Scientist: The target is a cytochrome c domain-containing protein from Acetobacteraceae, and the binder is a helical minibinder of 65 residues.

Target sequence: MTFFRRLYPRLLAAAGATLCLTACTPKSGAGLYGTNCGICHHGGDGMPGAVPPLVGRVDRIASTPEGRKYLADVLMNGVSGPIKANGQPYEAEMPPFRYLKDEQVAQILTWLSSRGQTRPAPHITAADVAAARTTRKSAGMVAQEREELDRKAPLP

Starting binder sequence: GVEEMARLYEELAEEVERLPLPEPYRVNLAWAFRHVARMARKGKSEAEILAFQRLFYRRYREAMQ

Modelled complex:
């Protein structure tokens, strides 16, 4: 067991560090996006005719408090109804993602914001998400919220 | 017909929502079935619906990895 005694502490340390990194490290905003959103929205380009793009839009929407509230409302309640994205019409049918923690939603939205051209990149906070979580809306009401914002200042 | 196909896919989405699948797989699979129903009602061709399904399930499998 002499070989085991010299190697065992290093193997335990390596195994412990690996388990800690995989089990204790929260997913990044990019990782959370890929897992939760990438099936439909891909790398942020969506699906032509079906799923609107997000990269280049989220940062501009997130530049105001009302825009950040709207983005959080979409993730908490979904959105159902006509929208435009980059001048193209979509019939939005996005389900809610309430199973995500407030911090996870904030990380996703902030990462999406950082992929655009707005500088400094807008930051979406867990508090923004928590506020949206506590106020239930229908997916149709979220589409109406978007329409009101768009009327005041056109959204991308 | 189209309406029968649409109702079938909506029923499939509801059944998926009752399955003990971990998120995000449950929510995304149910959405995809409902999207097929919407495509059918909009008069999308069988080829267009198949193209959507192939793209979606490729991405769905990649996300599971």
């Amino acid at each position: 067991m002499t070989f085991f005694r010299r190697l065992y502490p290093r193997l335990l340390a390596a195994a412990g560090a690996t388990l800690c990194l995989t089990a204790c490290t929260p997913k990044s905003g990019a990782g959370l996006y890929g897992t939760n959103c990438g099936i439909c929205h891909h790398g942020g380009d969506g699906m032509p005719g079906a799923v609107p793009p997000l990269v280049g839009r989220v940062d501009r929407i997130a530049s105001t408090p009302e825009g950040r509230k709207y983005l959080a409302d979409v993730l908490m309640n979904g959105v159902s109804g006509p929208i435009k994205a980059n001048g193209q019409p979509y019939e939005a049918e996005m389900p809610p993602f309430r199973y995500l923690k407030d911090e996870q939603v904030a990380q996703i939205l902030t990462w999406l914001s950082s992929r655009g051209q707005t500088r400094p990149a807008p930051h979406i906070t867990a508090a923004d998400v928590a506020a949206a979580r506590t106020t239930r809306k229908s997916a149709g009401m979220v589409a109406q919220e978007r329409e009101e914002l768009d009327r005041k200042a056109p959204l991308p | 017909g189209v309406e029968e196909m649409a109702r079938l896919y909506e029923e499939l989405a509801e059944e998926v929502e009752r399955l003990p699948l971990p998120e995000p797989y449950r929510v995304n699979l149910a959405w995809a079935f409902r999207h097929v129903a919407r495509m059918a009602r909009k008069g999308k061709s069988e080829a267009e619906i198949l193209a959507f399904q192939r793209l979606f399930y490729r991405r769905y499998r990649e996300a599971m990895q």

What is the site like?

Colleague: It spans a helical stretch of the target around Ile39 and Cys40, a loop carrying Met47, Ala50 and Val51, and a strand and loop from Glu91 to Tyr99. The binder meets it with its second and third helices. Nothing here is measured in a lab: the structures are predicted, and each outcome is a computed judgment of the interface.

Scientist: The first trial is W31F. What does the binder's Trp31 touch?

Colleague: From the second helix, it packs against the target's Cys40, Val51 and Pro95 and hydrogen-bonds to the backbone of Glu93. The variant is expected to be a much weaker binder, and it has no reliable placement on the target. Phenylalanine is smaller and lacks the indole NH, so both packing and hydrogen bonding probably suffer.

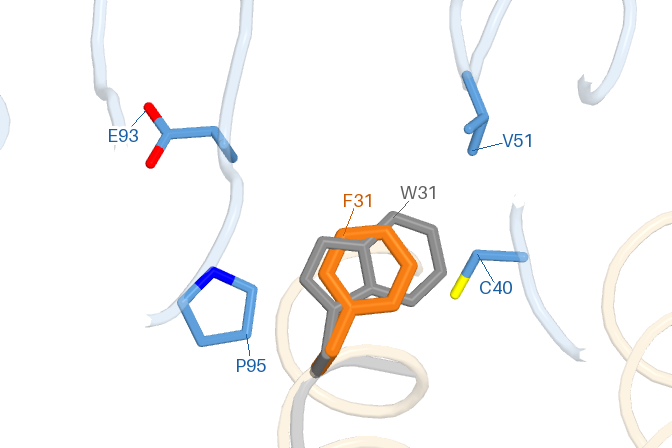
W31F near the target's Cys40, Val51, Glu93 and Pro95, with the old side chain gray, the new one orange and target residues blue. In every panel, a dashed line is a polar contact in that particular model; only those that persist from model to model count as bonds in the text.

Scientist: What about H35E, one turn along that helix?

Colleague: His35 rests on the target's Ala50, and with glutamate we expect a weaker binder. Glu35 only grazes Ala50, although the binder's Leu55 picks up the target's His42. A carboxylate is likely a poorer cover for a methyl group than a flat ring is.

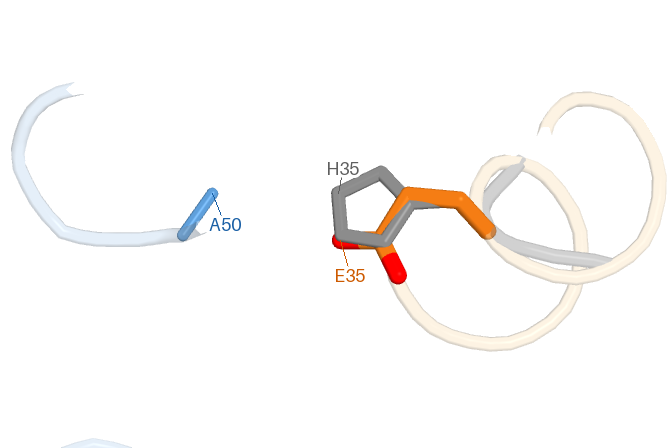
W31's neighbor in the helix undergoes H35E, shown with the target's Ala50.

Scientist: And A63L, on the third helix?

Colleague: Ala63 sits against the target's Ile39. The leucine version is expected to bind more weakly. Leu63 reaches Gly34 as well as Ile39, and the binder's Tyr25, Leu55 and Tyr60 gain contacts with the target's Ala23, His42 and Ile39, respectively. Those gains don't explain the result; perhaps the larger side chain strains a close fit.

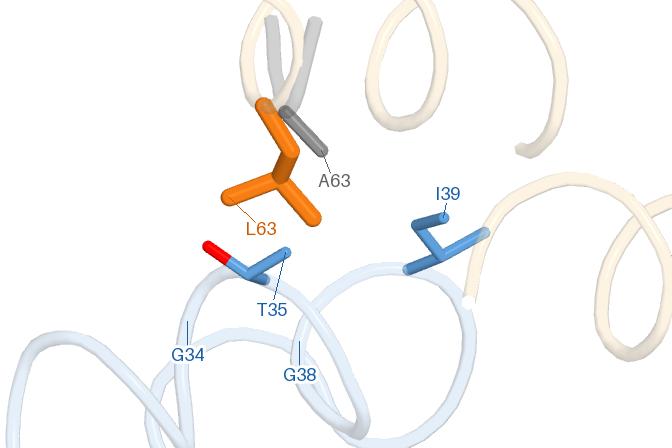
A63L with the target's Gly34, Thr35, Gly38 and Ile39.

Scientist: W31Y changes the tryptophan that lies on the target's Cys40, Val51 and Pro95 and bonds to Glu93. How does it fare?

Colleague: It is expected to be a weaker binder. Tyr31 touches Cys40, Glu93 and Pro95, but Val51 and the backbone hydrogen bond are lost. The binder's Lys42 and Tyr60 gain contacts with the target's Glu91 and Ile39, without making up the difference. Tyrosine's hydroxyl apparently cannot stand in for the indole NH, which sits in a different place.

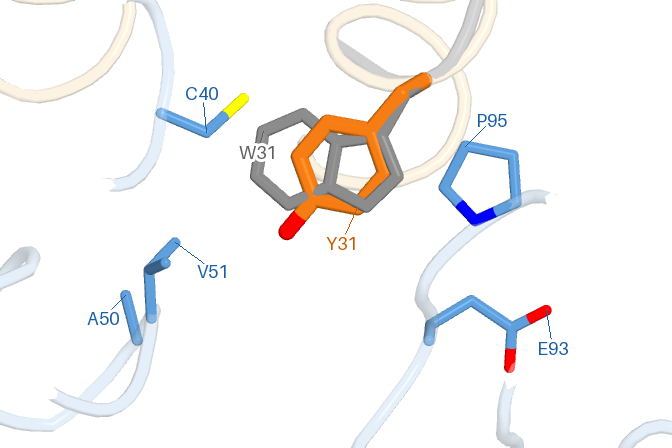
W31Y among the target's Cys40, Ala50, Val51, Glu93 and Pro95.

Scientist: What happens with F52I?

Colleague: Phe52, on the third helix, packs against the target's Met47. A much weaker binder is expected, and no dependable pose emerges. Aromatic faces pair well with methionine, and a shorter, branched isoleucine may fail to supply that surface.

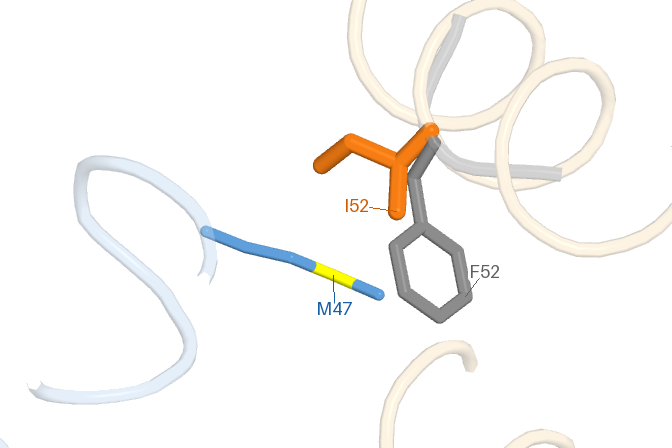
F52I beside the target's Met47.

Scientist: Does R61K matter?

Colleague: Arg61, also on the third helix, has no lasting contact with the target. Predicted binding is about the same. Lysine makes no steady contact either, and it preserves the positive charge, so the interface probably sees little difference.

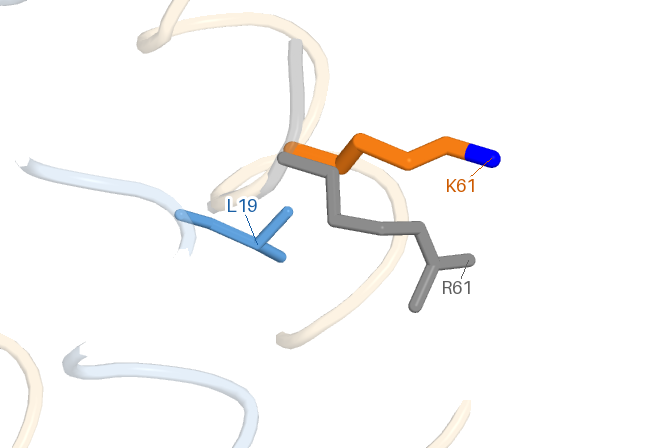
R61K with the target's Leu19.

Scientist: Next door is Y60M. Where does that tyrosine sit?

Colleague: Tyr60 only brushes the target's Ile39. This variant is expected to be a stronger binder, and it becomes the best design so far. The pose shifts, and Met60 packs properly against Ile39. A flexible, nonpolar chain can plausibly mold itself around isoleucine's branches where a rigid ring could not.

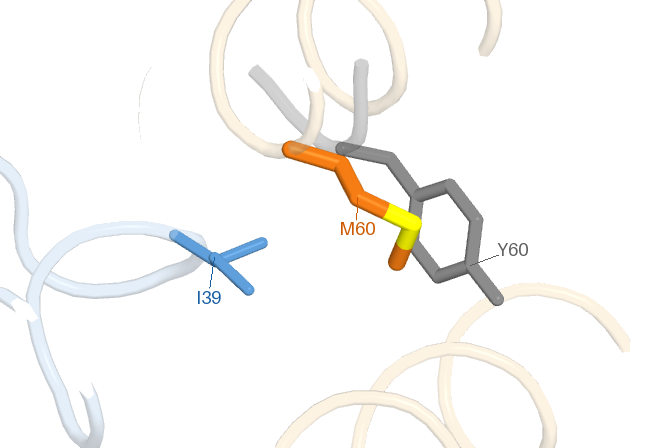
Y60M beside the target's Ile39.

Scientist: With Met60 carried forward, what does W31F do?

Colleague: Trp31 still has the target's Cys40, Val51 and Pro95, plus its bond to the Glu93 backbone. Against the best design so far, the variant is expected to be a weaker binder. Phe31 touches Cys40, Glu93 and Pro95 in a shifted pose, without Val51 or the hydrogen bond. The binder's Pro24 gains the target's Tyr99, and its Asn28 bonds to the backbone of Asn36, but these seem not to replace what the indole provides.

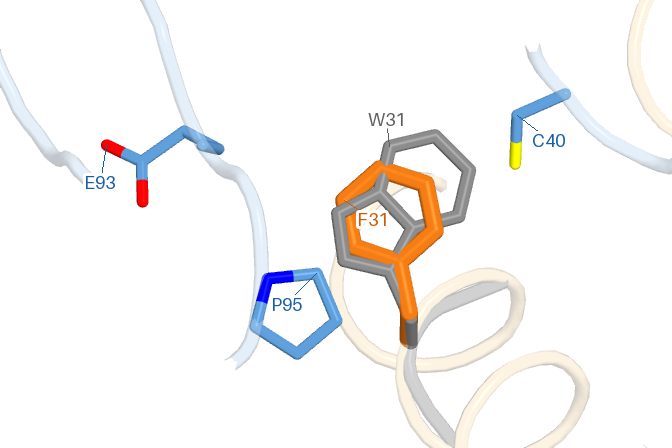
W31F with the target's Cys40, Glu93 and Pro95.

Scientist: How about A6E, in the first helix?

Colleague: Ala6 makes no steady contact with the target, and the variant is expected to be an equally strong binder, more or less. The pose moves, but Glu6 also stays clear, so its charge presumably has nothing to act on. The mutation is not kept.

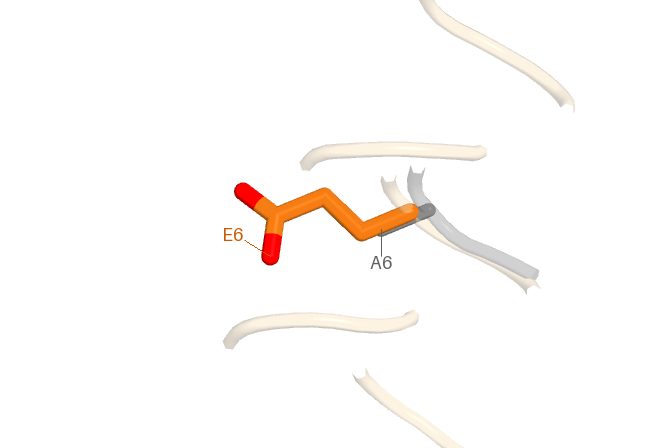
A6E, with no target residue near enough to draw.

Scientist: And E62P?

Colleague: Glu62 lies in the third helix and has no sustained contact with the target. With proline, the design is expected to be a far weaker binder, and no trustworthy complex is predicted. Proline lacks the backbone NH that a helix needs, so it likely distorts the segment holding the binder's Arg59, Met60 and Ala63 against Ile39. A residue can matter without touching the target.

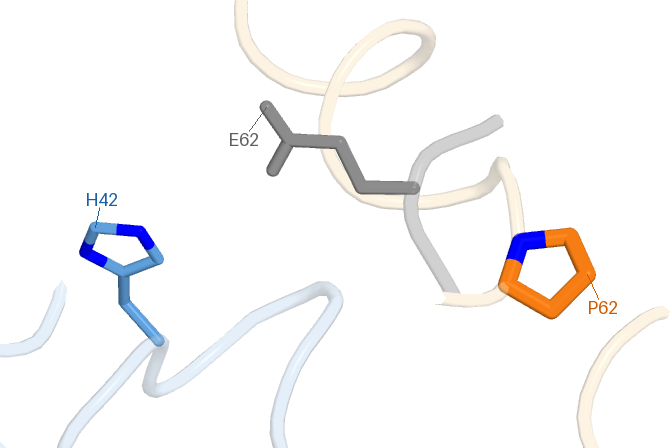
E62P with the target's His42.

Scientist: What does F56I change?

Colleague: Phe56 is another third-helix residue lying on the target's Ile39. The expectation is a weaker binder. Ile56 keeps that contact, but the pose shifts and the binder's Arg59 loses its hydrogen bond to the target's Gly46 backbone. The binder's Pro24 and Val27 gain Tyr99, and its Asn28 bonds to the Asn36 backbone. Even so, the broad ring may seat this helix better than isoleucine does.

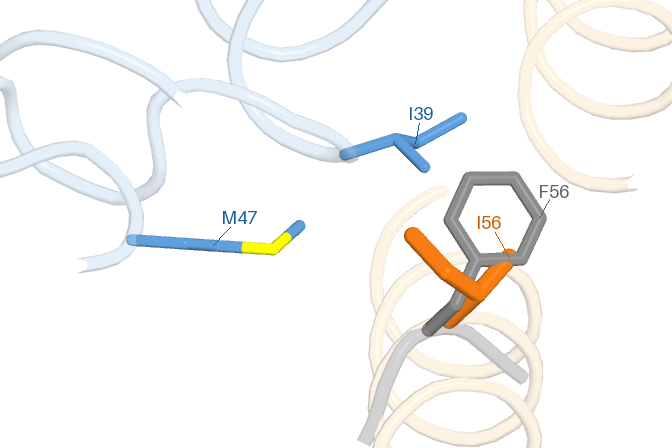
F56I with the target's Ile39 and Met47.

Scientist: Then R59N. What is the arginine doing?

Colleague: Arg59 lies along the target's Ile39, His42 and Met47 and hydrogen-bonds to the backbones of Cys40 and Gly46. Asparagine is expected to give a weaker binder. In a shifted pose, Asn59 touches Ile39 and His42 and bonds to the Ile39 backbone, while the binder's Phe52 gains Ala50. Met47 and both original bonds drop out, probably because asparagine is too short to span them.

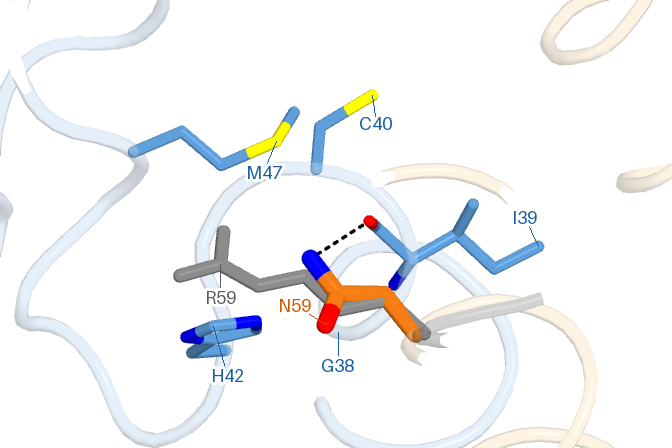
R59N among the target's Gly38, Ile39, Cys40, His42 and Met47.

Scientist: F56M puts methionine where phenylalanine meets the target's Ile39. What is predicted?

Colleague: A weaker binder than the best design so far. Met56 still touches Ile39, and the pose shifts, so the contacts alone don't account for it. Taken with the isoleucine result, it suggests that this position benefits from the ring's size and stiffness, beyond simply being nonpolar.

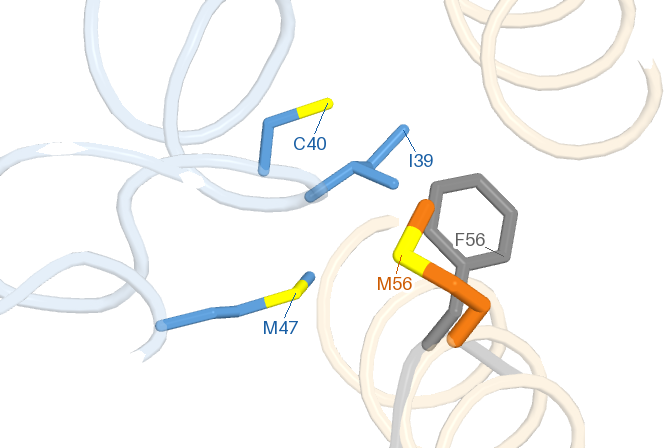
F56M with the target's Ile39, Cys40 and Met47.

Scientist: What about R59E?

Colleague: That replaces the arginine that covers the target's Ile39, His42 and Met47 and bonds to Cys40 and Gly46. It is expected to be a much weaker binder, with no credible pose. Arginine can donate hydrogen bonds to backbone carbonyls, and asparagine retains some of that ability. Glutamate cannot, and it probably brings a negative charge up to those same oxygens.

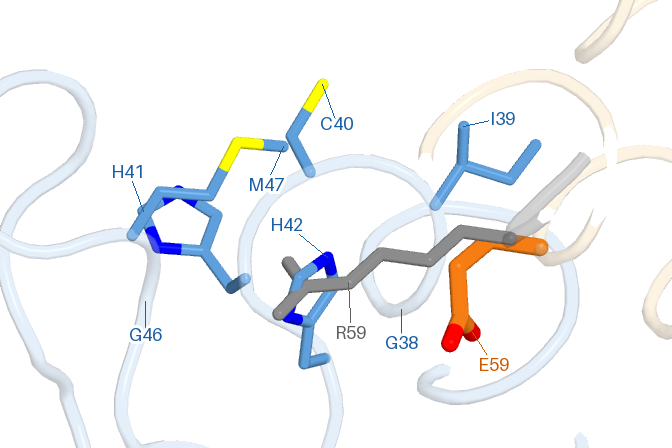
R59E with the target's Gly38 through His42, Gly46 and Met47.

Scientist: Back on the second helix, how does N28S do?

Colleague: Asn28 packs against the target's Ile39. The serine variant is expected to be a stronger binder, so N28S joins Y60M in the best design so far. Ser28 still touches Ile39, and as the pose shifts, the binder's Pro24 gains the target's Tyr99 and its Met64 gains Leu19. A smaller side chain may let the helix settle more comfortably, without an amide pressed against a nonpolar residue.

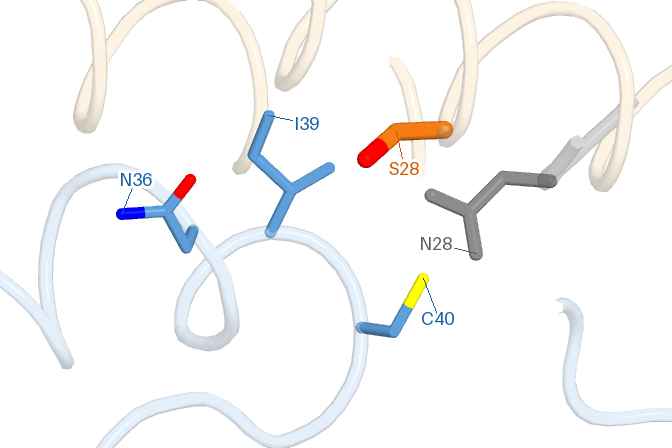
N28S with the target's Asn36, Ile39 and Cys40.

Scientist: With both Ser28 and Met60 present, what comes of W31F?

Colleague: The tryptophan again contacts the target's Cys40, Val51 and Pro95 and bonds to the Glu93 backbone. We expect a much weaker binder. Phe31 touches Cys40, Val51 and Glu93 but gives up Pro95 and the hydrogen bond. The binder's Phe52 and Phe56 gain Ala50 and Met47, respectively, yet a single ring seems unable to cover this whole patch.

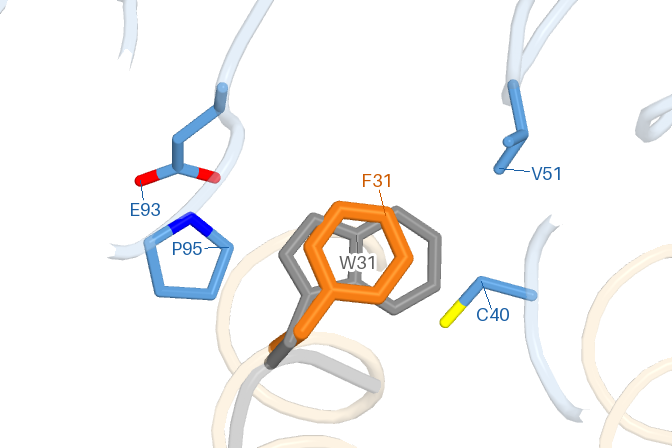
W31F amid the target's Cys40, Val51, Glu93 and Pro95.

Scientist: And E46S?

Colleague: The binder's Glu46, early in the third helix, has no persistent target contact. Expected binding strength is essentially unchanged, and the mutation is not kept. Ser46 makes no steady contact either. The pose shifts and the binder's Met64 leaves the target's Leu19, which suggests that this contact contributes little.

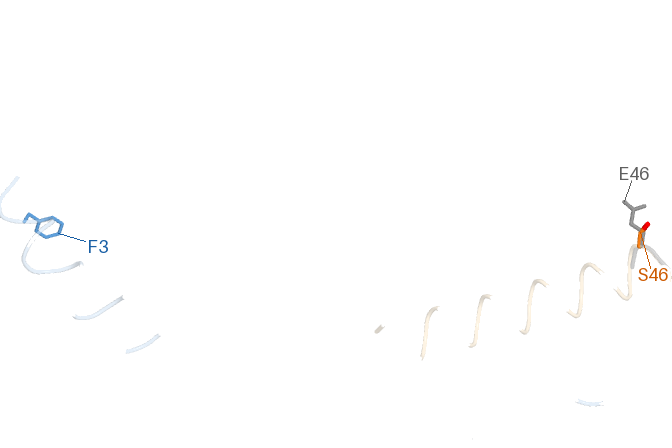
E46S with the target's Phe3.

Scientist: What does L19T in the binder do?

Colleague: The binder's Leu19 sits in the loop after the first helix, with no regular target contact. The variant is expected to be a comparable binder. The pose moves, but Thr19 finds no lasting partner, so the position probably has little role at the interface. Leucine stays.

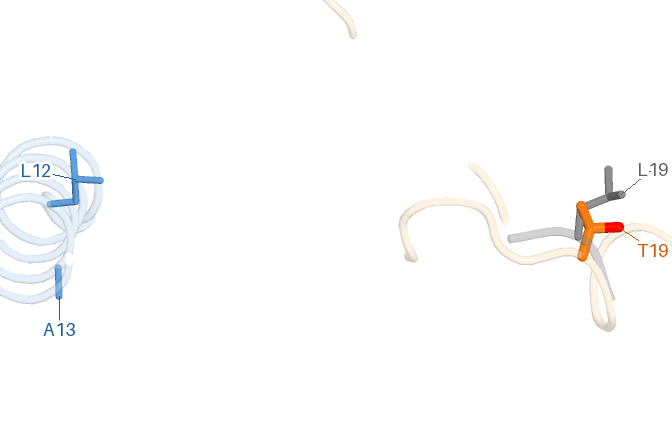
L19T with the target's Leu12 and Ala13.

Scientist: So which design is best overall?

Colleague: The one with N28S+Y60M. It has a confidently predicted interface and is expected to be a much stronger binder than the starting design.

Final binder sequence: GVEEMARLYEELAEEVERLPLPEPYRVSLAWAFRHVARMARKGKSEAEILAFQRLFYRRMREAMQ

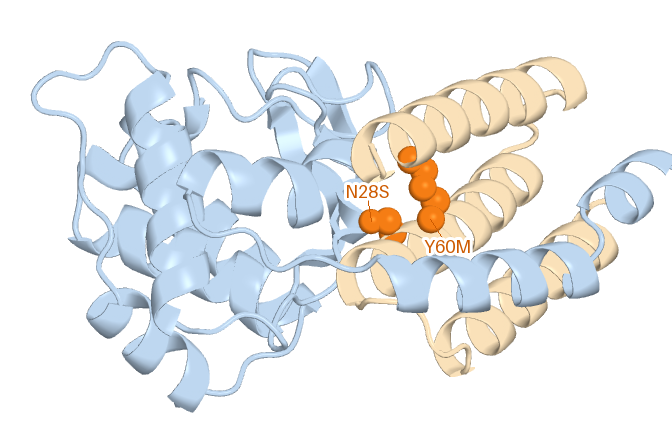
The final complex, with the target pale blue, the binder pale orange and the side chains that differ from the start as orange spheres.

Scientist: What does this target want from a binder?

Colleague: The predictions favor a close, largely nonpolar fit around the target's Ile39: on the binder, a small serine at 28, an aromatic ring at 56, a flexible methionine at 60 and alanine at 63. They also favor side chains that both pack and donate hydrogen bonds to the target's backbone, namely Trp31 toward Glu93 and Arg59 toward Cys40 and Gly46. Along the target's loop, the binder's Phe52 suits Met47 and its His35 suits Ala50.

Binder positions 6, 19, 46 and 61 tolerate the changes tried. What the predictions disfavor is a smaller ring at 31, aliphatic replacements at 52 or 56, a short side chain at 59, glutamate at 35 or 59, extra bulk at 63, and proline in the third helix at 62.